The starting design is a 75-residue helical minibinder that lays its second helix across helices of its target, the MAE-28990/MAE-18760-like HEPN domain-containing protein of Aquisphaera giovannonii.

Target sequence: MTVRGAIPILYAHWEGFVKSLGTAYLEFVLSRNKNFDNLKPNFLALGMKKHLHDATSTLKGRVFVEACDLILAKRSTRAYFLTLDAVETGSNLGYDLFANILHIVGLPFRPEYETARNTIIEPLRQFRNTIAHGKELVVNTVRYNELHQKTFALLALLRDDLDNAVTLKSYLA

Starting binder: VAELARYLDRLDENSTDLSEEGLEERAIRGFRFLLRVSMELVRTGAPADPPRTHEDARQVFVALLRRLERKRRAR

A model of the two together, with the target as the first chain:
Amino acid sequence: MTVRGAIPILYAHWEGFVKSLGTAYLEFVLSRNKNFDNLKPNFLALGMKKHLHDATSTLKGRVFVEACDLILAKRSTRAYFLTLDAVETGSNLGYDLFANILHIVGLPFRPEYETARNTIIEPLRQFRNTIAHGKELVVNTVRYNELHQKTFALLALLRDDLDNAVTLKSYLA
Amino acid sequence: VAELARYLDRLDENSTDLSEEGLEERAIRGFRFLLRVSMELVRTGAPADPPRTHEDARQVFVALLRRLERKRRAR
Repeated sequence: MTVRGAIPILYAHWEGFVKSLGTAYLEFVLSRNKNFDNLKPNFLALGMKKHLHDATSTLKGRVFVEACDLILAKRSTRAYFLTLDAVETGSNLGYDLFANILHIVGLPFRPEYETARNTIIEPLRQFRNTIAHGKELVVNTVRYNELHQKTFALLALLRDDLDNAVTLKSYLA
Repeated sequence: VAELARYLDRLDENSTDLSEEGLEERAIRGFRFLLRVSMELVRTGAPADPPRTHEDARQVFVALLRRLERKRRAR
């Protein structure tokens, strides 16, 4: 496999891991059948996503009051939200979107993720985009192997955070 | 790969524990299987979609085993 063929696959694994395992984690949390007030507040935010978005898109005070009333009412109800679109990568997963995904799914932000911004996350996205636009990629096998090893190590940290979250029940309030 | 095979065998055990604790343990084991298969995809560079379900992960795992066996025979 050439570097030009391998980079899109590596990017796909990066994006796919974040999207699919993030979504699977949210589905795991929902399967625990907890009320929103028994969960960390990010899950209620996911349950309120549309209402909060609509509230910020208007100057009408009535919509703000209705959103707050719904938040207060939903706290004692069983947690539910649609998981299909909860983790959105936009087919172009970069550092800012990754950081936002960690926040909304309720995973810790590690210093290693900030270090990864310009060493892994942004280069991987940029290299994939260069290839997708039919442009010449100037990346040799040594650079690719380094990027692959670093991407694996980054995802191993995320794997550990997801595993700890389900085993230590970090999703509970 | 051998670690994944052992993990899959444990998930295939016929469990009838329907208590809250039994169902929770099975859910955790299933989620861990997704994590392990997904890391193996990244490690090997295999061109496959990441699994979202336990059944997807089984299919991906079987494909990984077949790919590794073909590479071993070609050498």

Binder Phe31, Leu35, Met39 and Val42 cover a largely hydrophobic surface that includes target Phe17, Leu21, Phe152 and Leu162. Salt bridges flank this patch, and the following loop and third helix reach target His13 and Ser20. All structures and outcomes here are computational predictions, with no laboratory measurement. Each variant alters the parent, the best binder so far.

## Variant 1

Substitutions p.Arg32Tyr and p.Met39Arg replace an arginine paired with target Asp163 and a methionine nestled among target Phe17, Phe152 and Leu155. In the screen, they are predicted to weaken binding greatly. No reliable pose emerges, plausibly because charge enters a hydrophobic site as a salt bridge disappears.

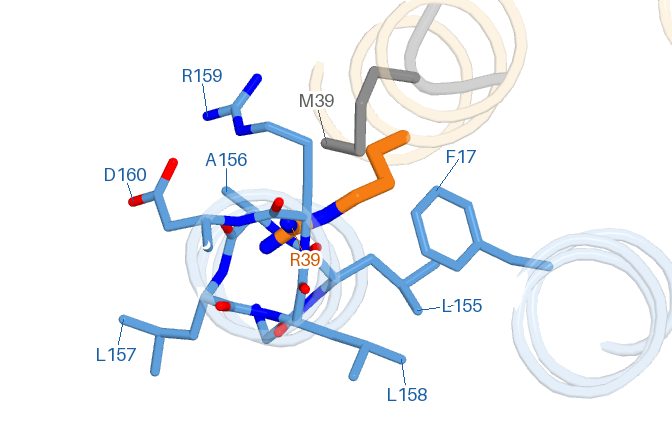
Substitution p.Met39Arg, overlaid on the parent's pose, with the old side chain gray, the new orange, and target residues including Phe17 and Leu155 blue. Throughout, dashed lines are the polar contacts of just the one model drawn; only those that persist from model to model count as bonds in the text.

## Variant 2

In the loop, p.Ala46Leu and p.Ala48Thr replace alanines that respectively make a backbone hydrogen bond to target His13 and graze it. The variant is modelled as roughly equivalent to the parent, which is retained. Both contacts persist, suggesting that these side chains contribute little.

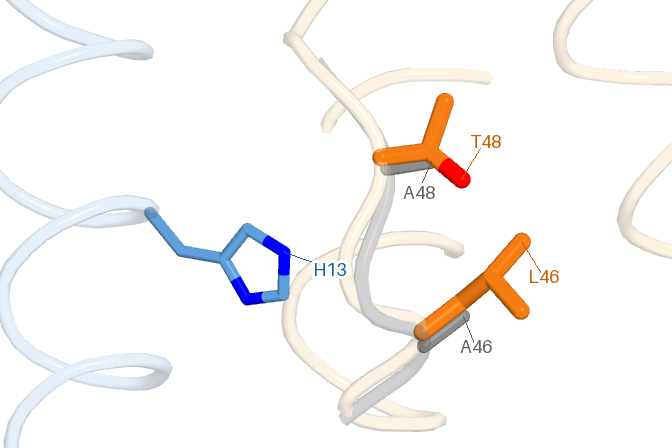
Substitutions p.Ala46Leu and p.Ala48Thr beside target His13.

## Variant 3

Here p.Arg32Tyr, p.Ser38Ala, p.Val42Leu and p.Arg43His alter residues touching target Asp163, Phe17, His13 and Phe152, respectively. Together they sharply decrease predicted affinity. The binder cannot be placed with confidence; the larger residues at 32 and 42 may crowd the interface, but neither is tested alone.

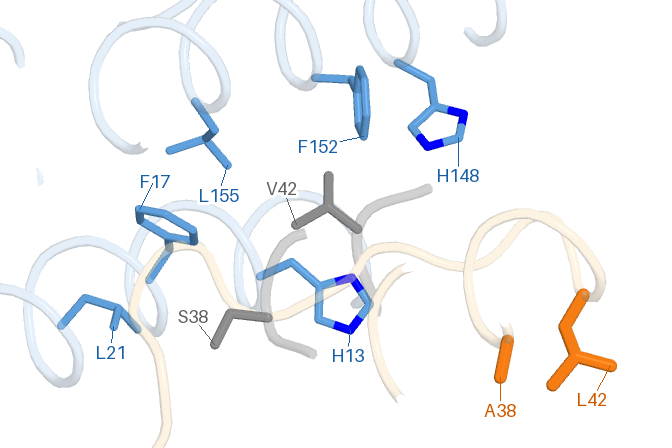
Substitutions p.Val42Leu and p.Ser38Ala, overlaid on the parent's pose near target His13, Phe17 and Phe152.

## Variant 4

Substitution p.Arg32Glu reverses the charge facing target Asp163, while p.Leu35Met replaces a leucine against target Leu21 and Leu162. The screen predicts much weaker binding. No dependable pose results, and repulsion between the carboxylates is one likely contributor.

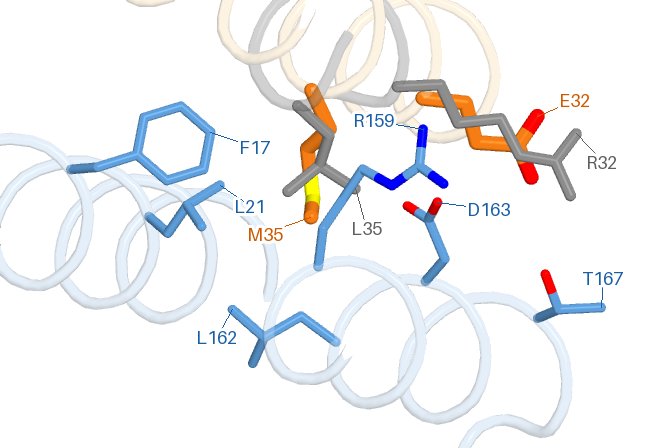
Substitutions p.Leu35Met and p.Arg32Glu near target Leu21, Leu162 and Asp163.

## Variant 5

Substitution p.Phe31Leu removes a ring contacting target Ala24, Tyr25, Leu162 and Val166, and p.Pro50Leu a proline against target Gly16 and Ser20. The variant is a far stronger predicted binder and becomes the parent.

Binder Leu31 retains target Val166, while binder Leu50 has no stable partner. The pose shifts, bringing binder Leu34 and Ser38 onto target Leu21 and letting binder His54 hydrogen-bond to target His13, which binder Leu41 releases. The gain may come from this reseating, although either substitution could be responsible.

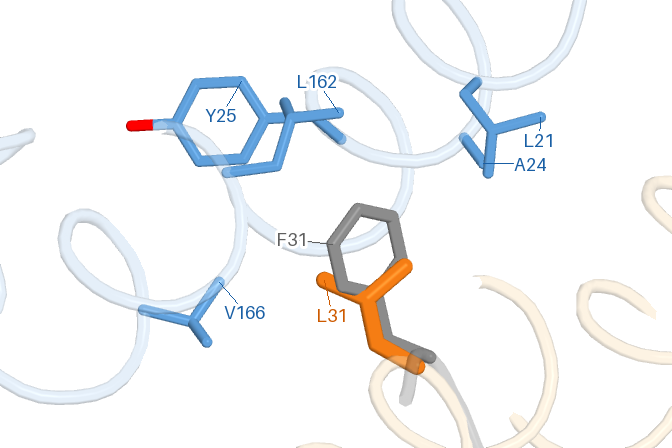
Substitution p.Phe31Leu among target Ala24, Tyr25, Leu162 and Val166.

## Variant 6

Substitution p.Ser38Ala removes a hydroxyl beside target Phe17 and Leu21, and p.Arg43Lys shortens a residue contacting target His148 and Phe152. Predicted affinity is essentially unaltered, and the parent stays. Both replacements preserve the packing, though the backbone hydrogen bond to target His148 is lost. Smallness may matter more than the hydroxyl at 38.

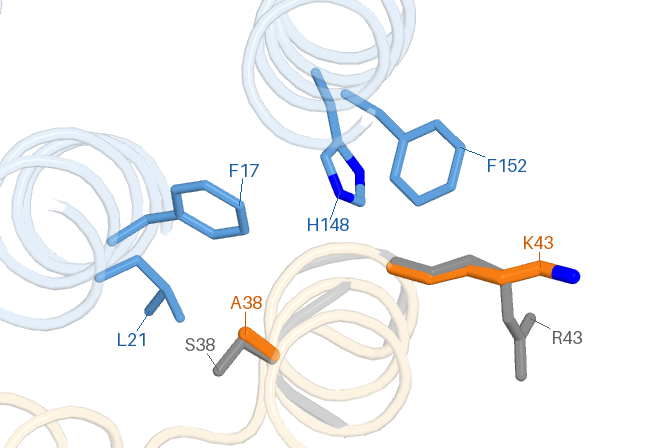
Substitutions p.Ser38Ala and p.Arg43Lys with target Phe17, Leu21, His148 and Phe152.

## Variant 7

Substitutions p.Glu24Leu and p.Arg32Phe replace the charged partners of target Lys169 and Asp163, while p.Leu34Ile and p.Ser38Ala alter residues against target Leu21. The screen predicts greatly weakened binding. The binder's placement becomes uncertain, perhaps because both salt bridges vanish together.

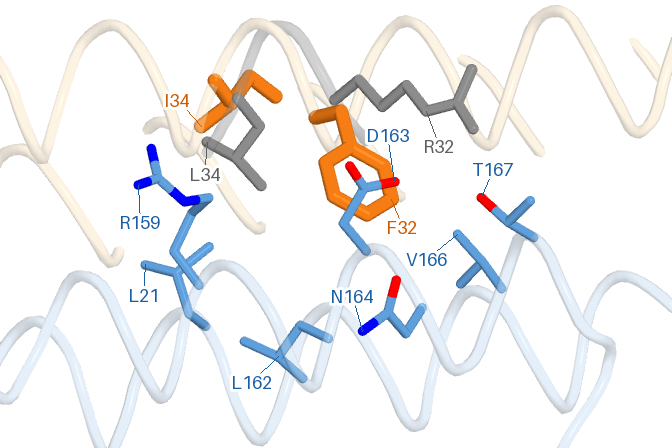
Substitutions p.Arg32Phe and p.Leu34Ile, overlaid on the parent's pose near target Leu21 and Asp163.

## Variant 8

Substitution p.Arg32Gln neutralizes the partner of target Asp163 and Thr167, and p.Arg73Asp reverses a positive charge near target Arg78. The variant is a comparable predicted binder and is not adopted. Binder Gln32 hydrogen-bonds to target Asp163, while binder Asp73 makes no lasting contact. A neutral donor may suffice at 32, or reduced repulsion may offset the lost salt bridge.

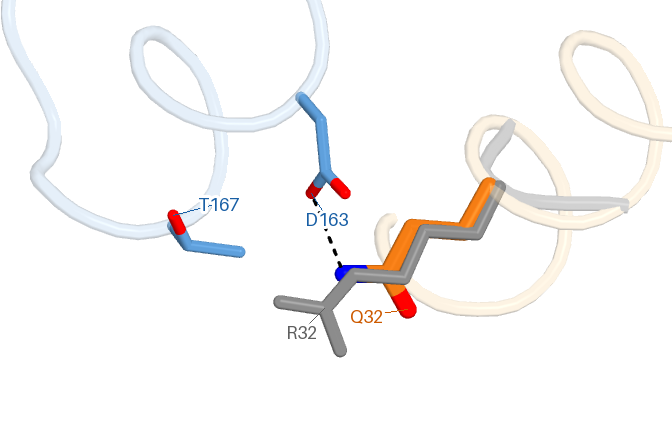
Substitution p.Arg32Gln beside target Asp163 and Thr167.

## Variant 9

Substitution p.Met39Gly removes a central hydrophobic side chain, p.His54Thr replaces a partner of target His13, and p.Val62Lys and p.Leu65His alter residues against target Glu27. Computed affinity falls steeply. No credible pose remains; glycine probably leaves a cavity and loosens the helix, though the other substitutions may contribute.

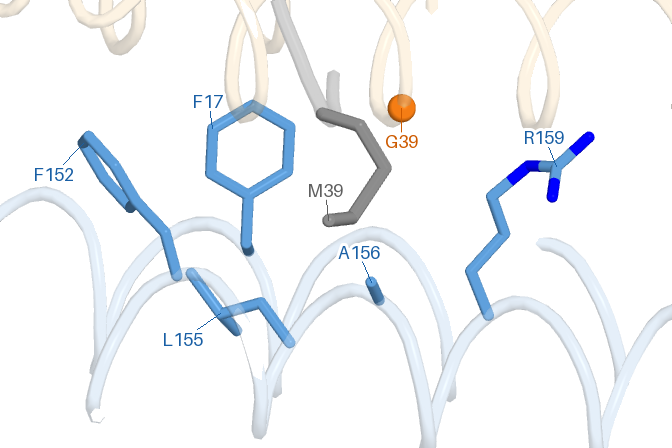
Substitution p.Met39Gly among target Phe17, Phe152 and Leu155.

## Variant 10

Substitutions p.Glu24Tyr and p.His54Tyr replace partners of target Lys169 and His13, p.Pro47Trp a proline grazing target Ile9, and p.Arg72Tyr an arginine near target Arg78. In the screen, binding is predicted to weaken greatly. Without a trustworthy pose, crowding at 54 and the lost salt bridge remain only candidate explanations.

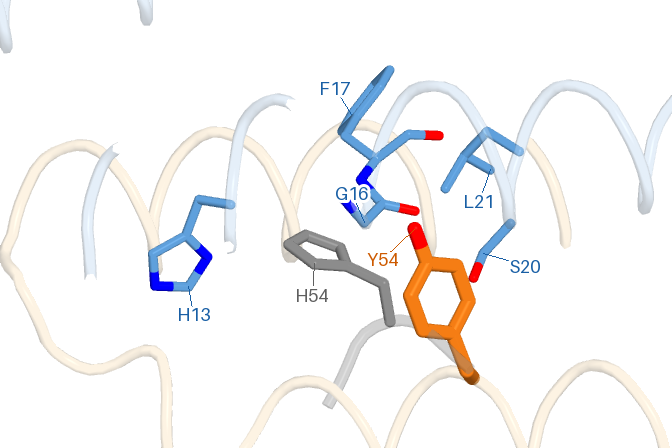
Substitution p.His54Tyr, overlaid on the parent's pose near target His13, Gly16 and Phe17.

## Variant 11

Substitution p.Ile28Met changes a residue resting on target Phe28, and p.Glu69Asp shortens one hydrogen-bonded to target Asn33. The variant is modelled as binding about as well as the parent, which stands. Binder Met28 additionally reaches target Val166, but binder Leu31 loses that contact and binder Asp69 only brushes target Asn33, so gains and losses may cancel.

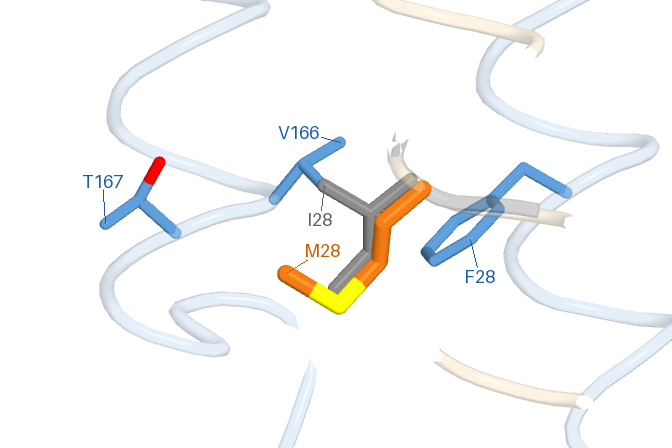
Substitution p.Ile28Met with target Phe28 and Val166.

## Variant 12

Substitution p.Ala46Phe enlarges the loop residue with a backbone hydrogen bond to target His13, and p.Ala48Leu one lacking consistent contact. Together they decrease predicted affinity. Both now make backbone hydrogen bonds to target His13, but the pose shifts, separating binder Arg32 from target Thr167 and binder Leu34 from target Leu21. This much loop bulk may displace the helix, despite new packing by binder Leu31 and Leu35.

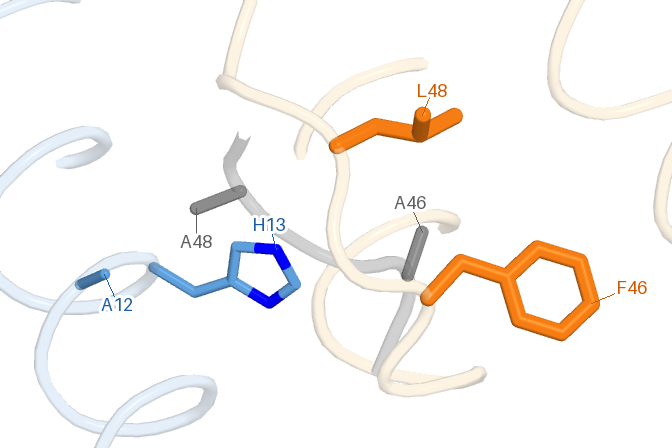
Substitutions p.Ala46Phe and p.Ala48Leu beside target Ala12 and His13.

## Variant 13

Substitutions p.Leu18Asn, p.Glu40Gly and p.Leu50Pro affect residues without persistent target contacts, while p.Glu55Asp shortens one hydrogen-bonded to target Ser20. The screen predicts stronger binding, and all four are carried forward.

Binder Pro50 now meets target Ala12 and His13, and binder Pro51 also reaches target Ala12. Binder Asp55 keeps only the backbone bond to target Ser20, and positions 18 and 40 remain unengaged. Proline may stiffen the start of the third helix and suit the reseated pose, but its effect is not isolated.

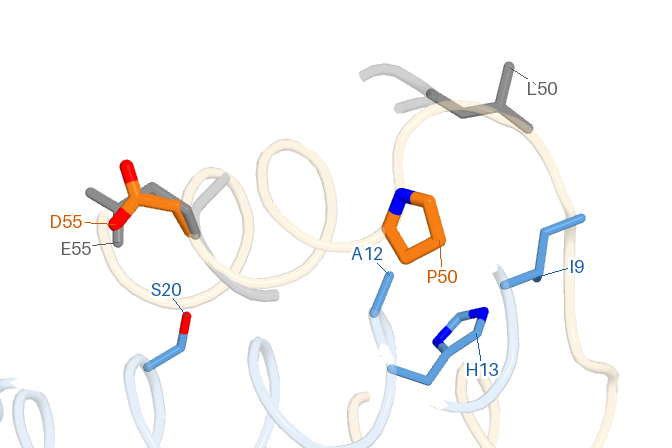
Substitutions p.Leu50Pro and p.Glu55Asp near target Ala12, His13 and Ser20, with the old binder overlaid on the new pose.

## Variant 14

Here p.Glu24Ala, p.Ile28Leu, p.Ser38Asn and p.Pro50Ser alter residues contacting target Lys169, Phe28, Phe17 and Ala12, respectively. Set against the parent, the variant is a much weaker predicted binder. It finds no convincing pose. Asparagine may be too large and polar at 38, compounding the loss of the salt bridge and proline packing.

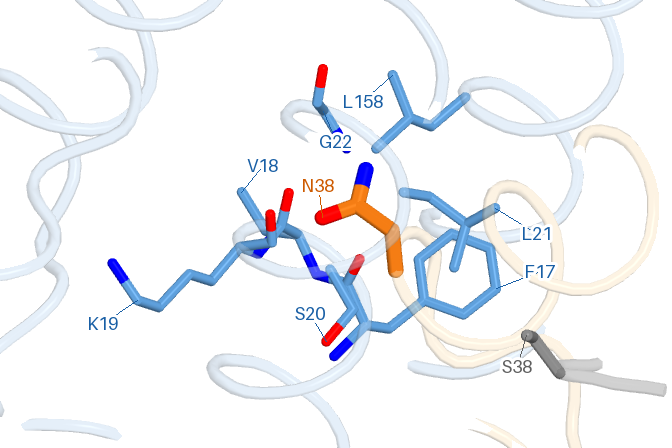
Substitution p.Ser38Asn, overlaid on the parent's pose near target Phe17 and Leu21.

## Variant 15

Substitutions p.Arg32Glu and p.Leu35Lys replace the arginine paired with target Asp163 and the leucine against target Leu21 and Leu162. They greatly decrease computed affinity. No reliable complex is modelled, consistent with carboxylate repulsion and the cost of burying lysine.

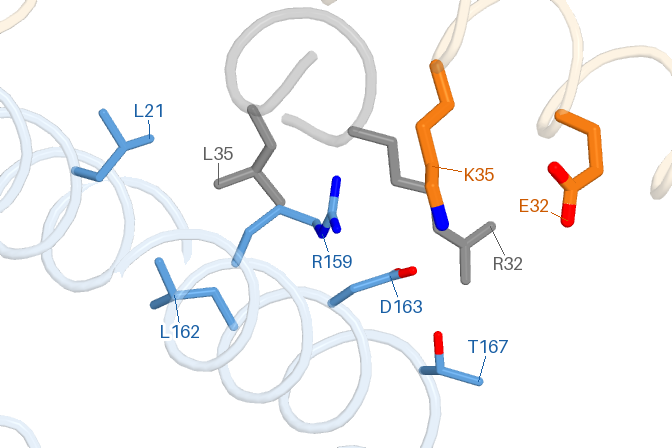
Substitutions p.Leu35Lys and p.Arg32Glu, overlaid on the parent's pose near target Leu21, Leu162 and Asp163.

## The resulting design

Variant 13 is the best design, predicted to bind far more strongly than the start. It carries p.Leu18Asn, p.Phe31Leu, p.Glu40Gly and p.Glu55Asp, with proline restored at 50.

Final binder: VAELARYLDRLDENSTDNSEEGLEERAIRGLRFLLRVSMGLVRTGAPADPPRTHDDARQVFVALLRRLERKRRAR

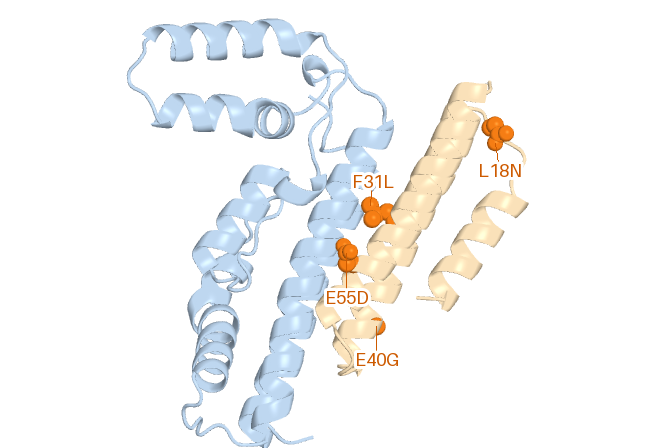
The final complex, with the target pale blue, the binder pale orange and side chains differing from the start as orange spheres.

The predictions favor a hydrophobic helical face, with binder Leu35, Met39 and Val42 covering the patch around target Phe17, Leu21 and Phe152, accompanied by leucines at 31 and 34 and a small serine or alanine at 38. Around it, they favor binder Glu24 opposite target Lys169, arginine or possibly glutamine at 32 opposite target Asp163, and binder Pro50 and His54 against target His13.

They disfavor charge at binder positions 35 and 39, glycine at 39, acidic or aromatic residues at 32, and bulk at both 46 and 48. Because every variant combines substitutions, each of these single-position preferences remains an inference.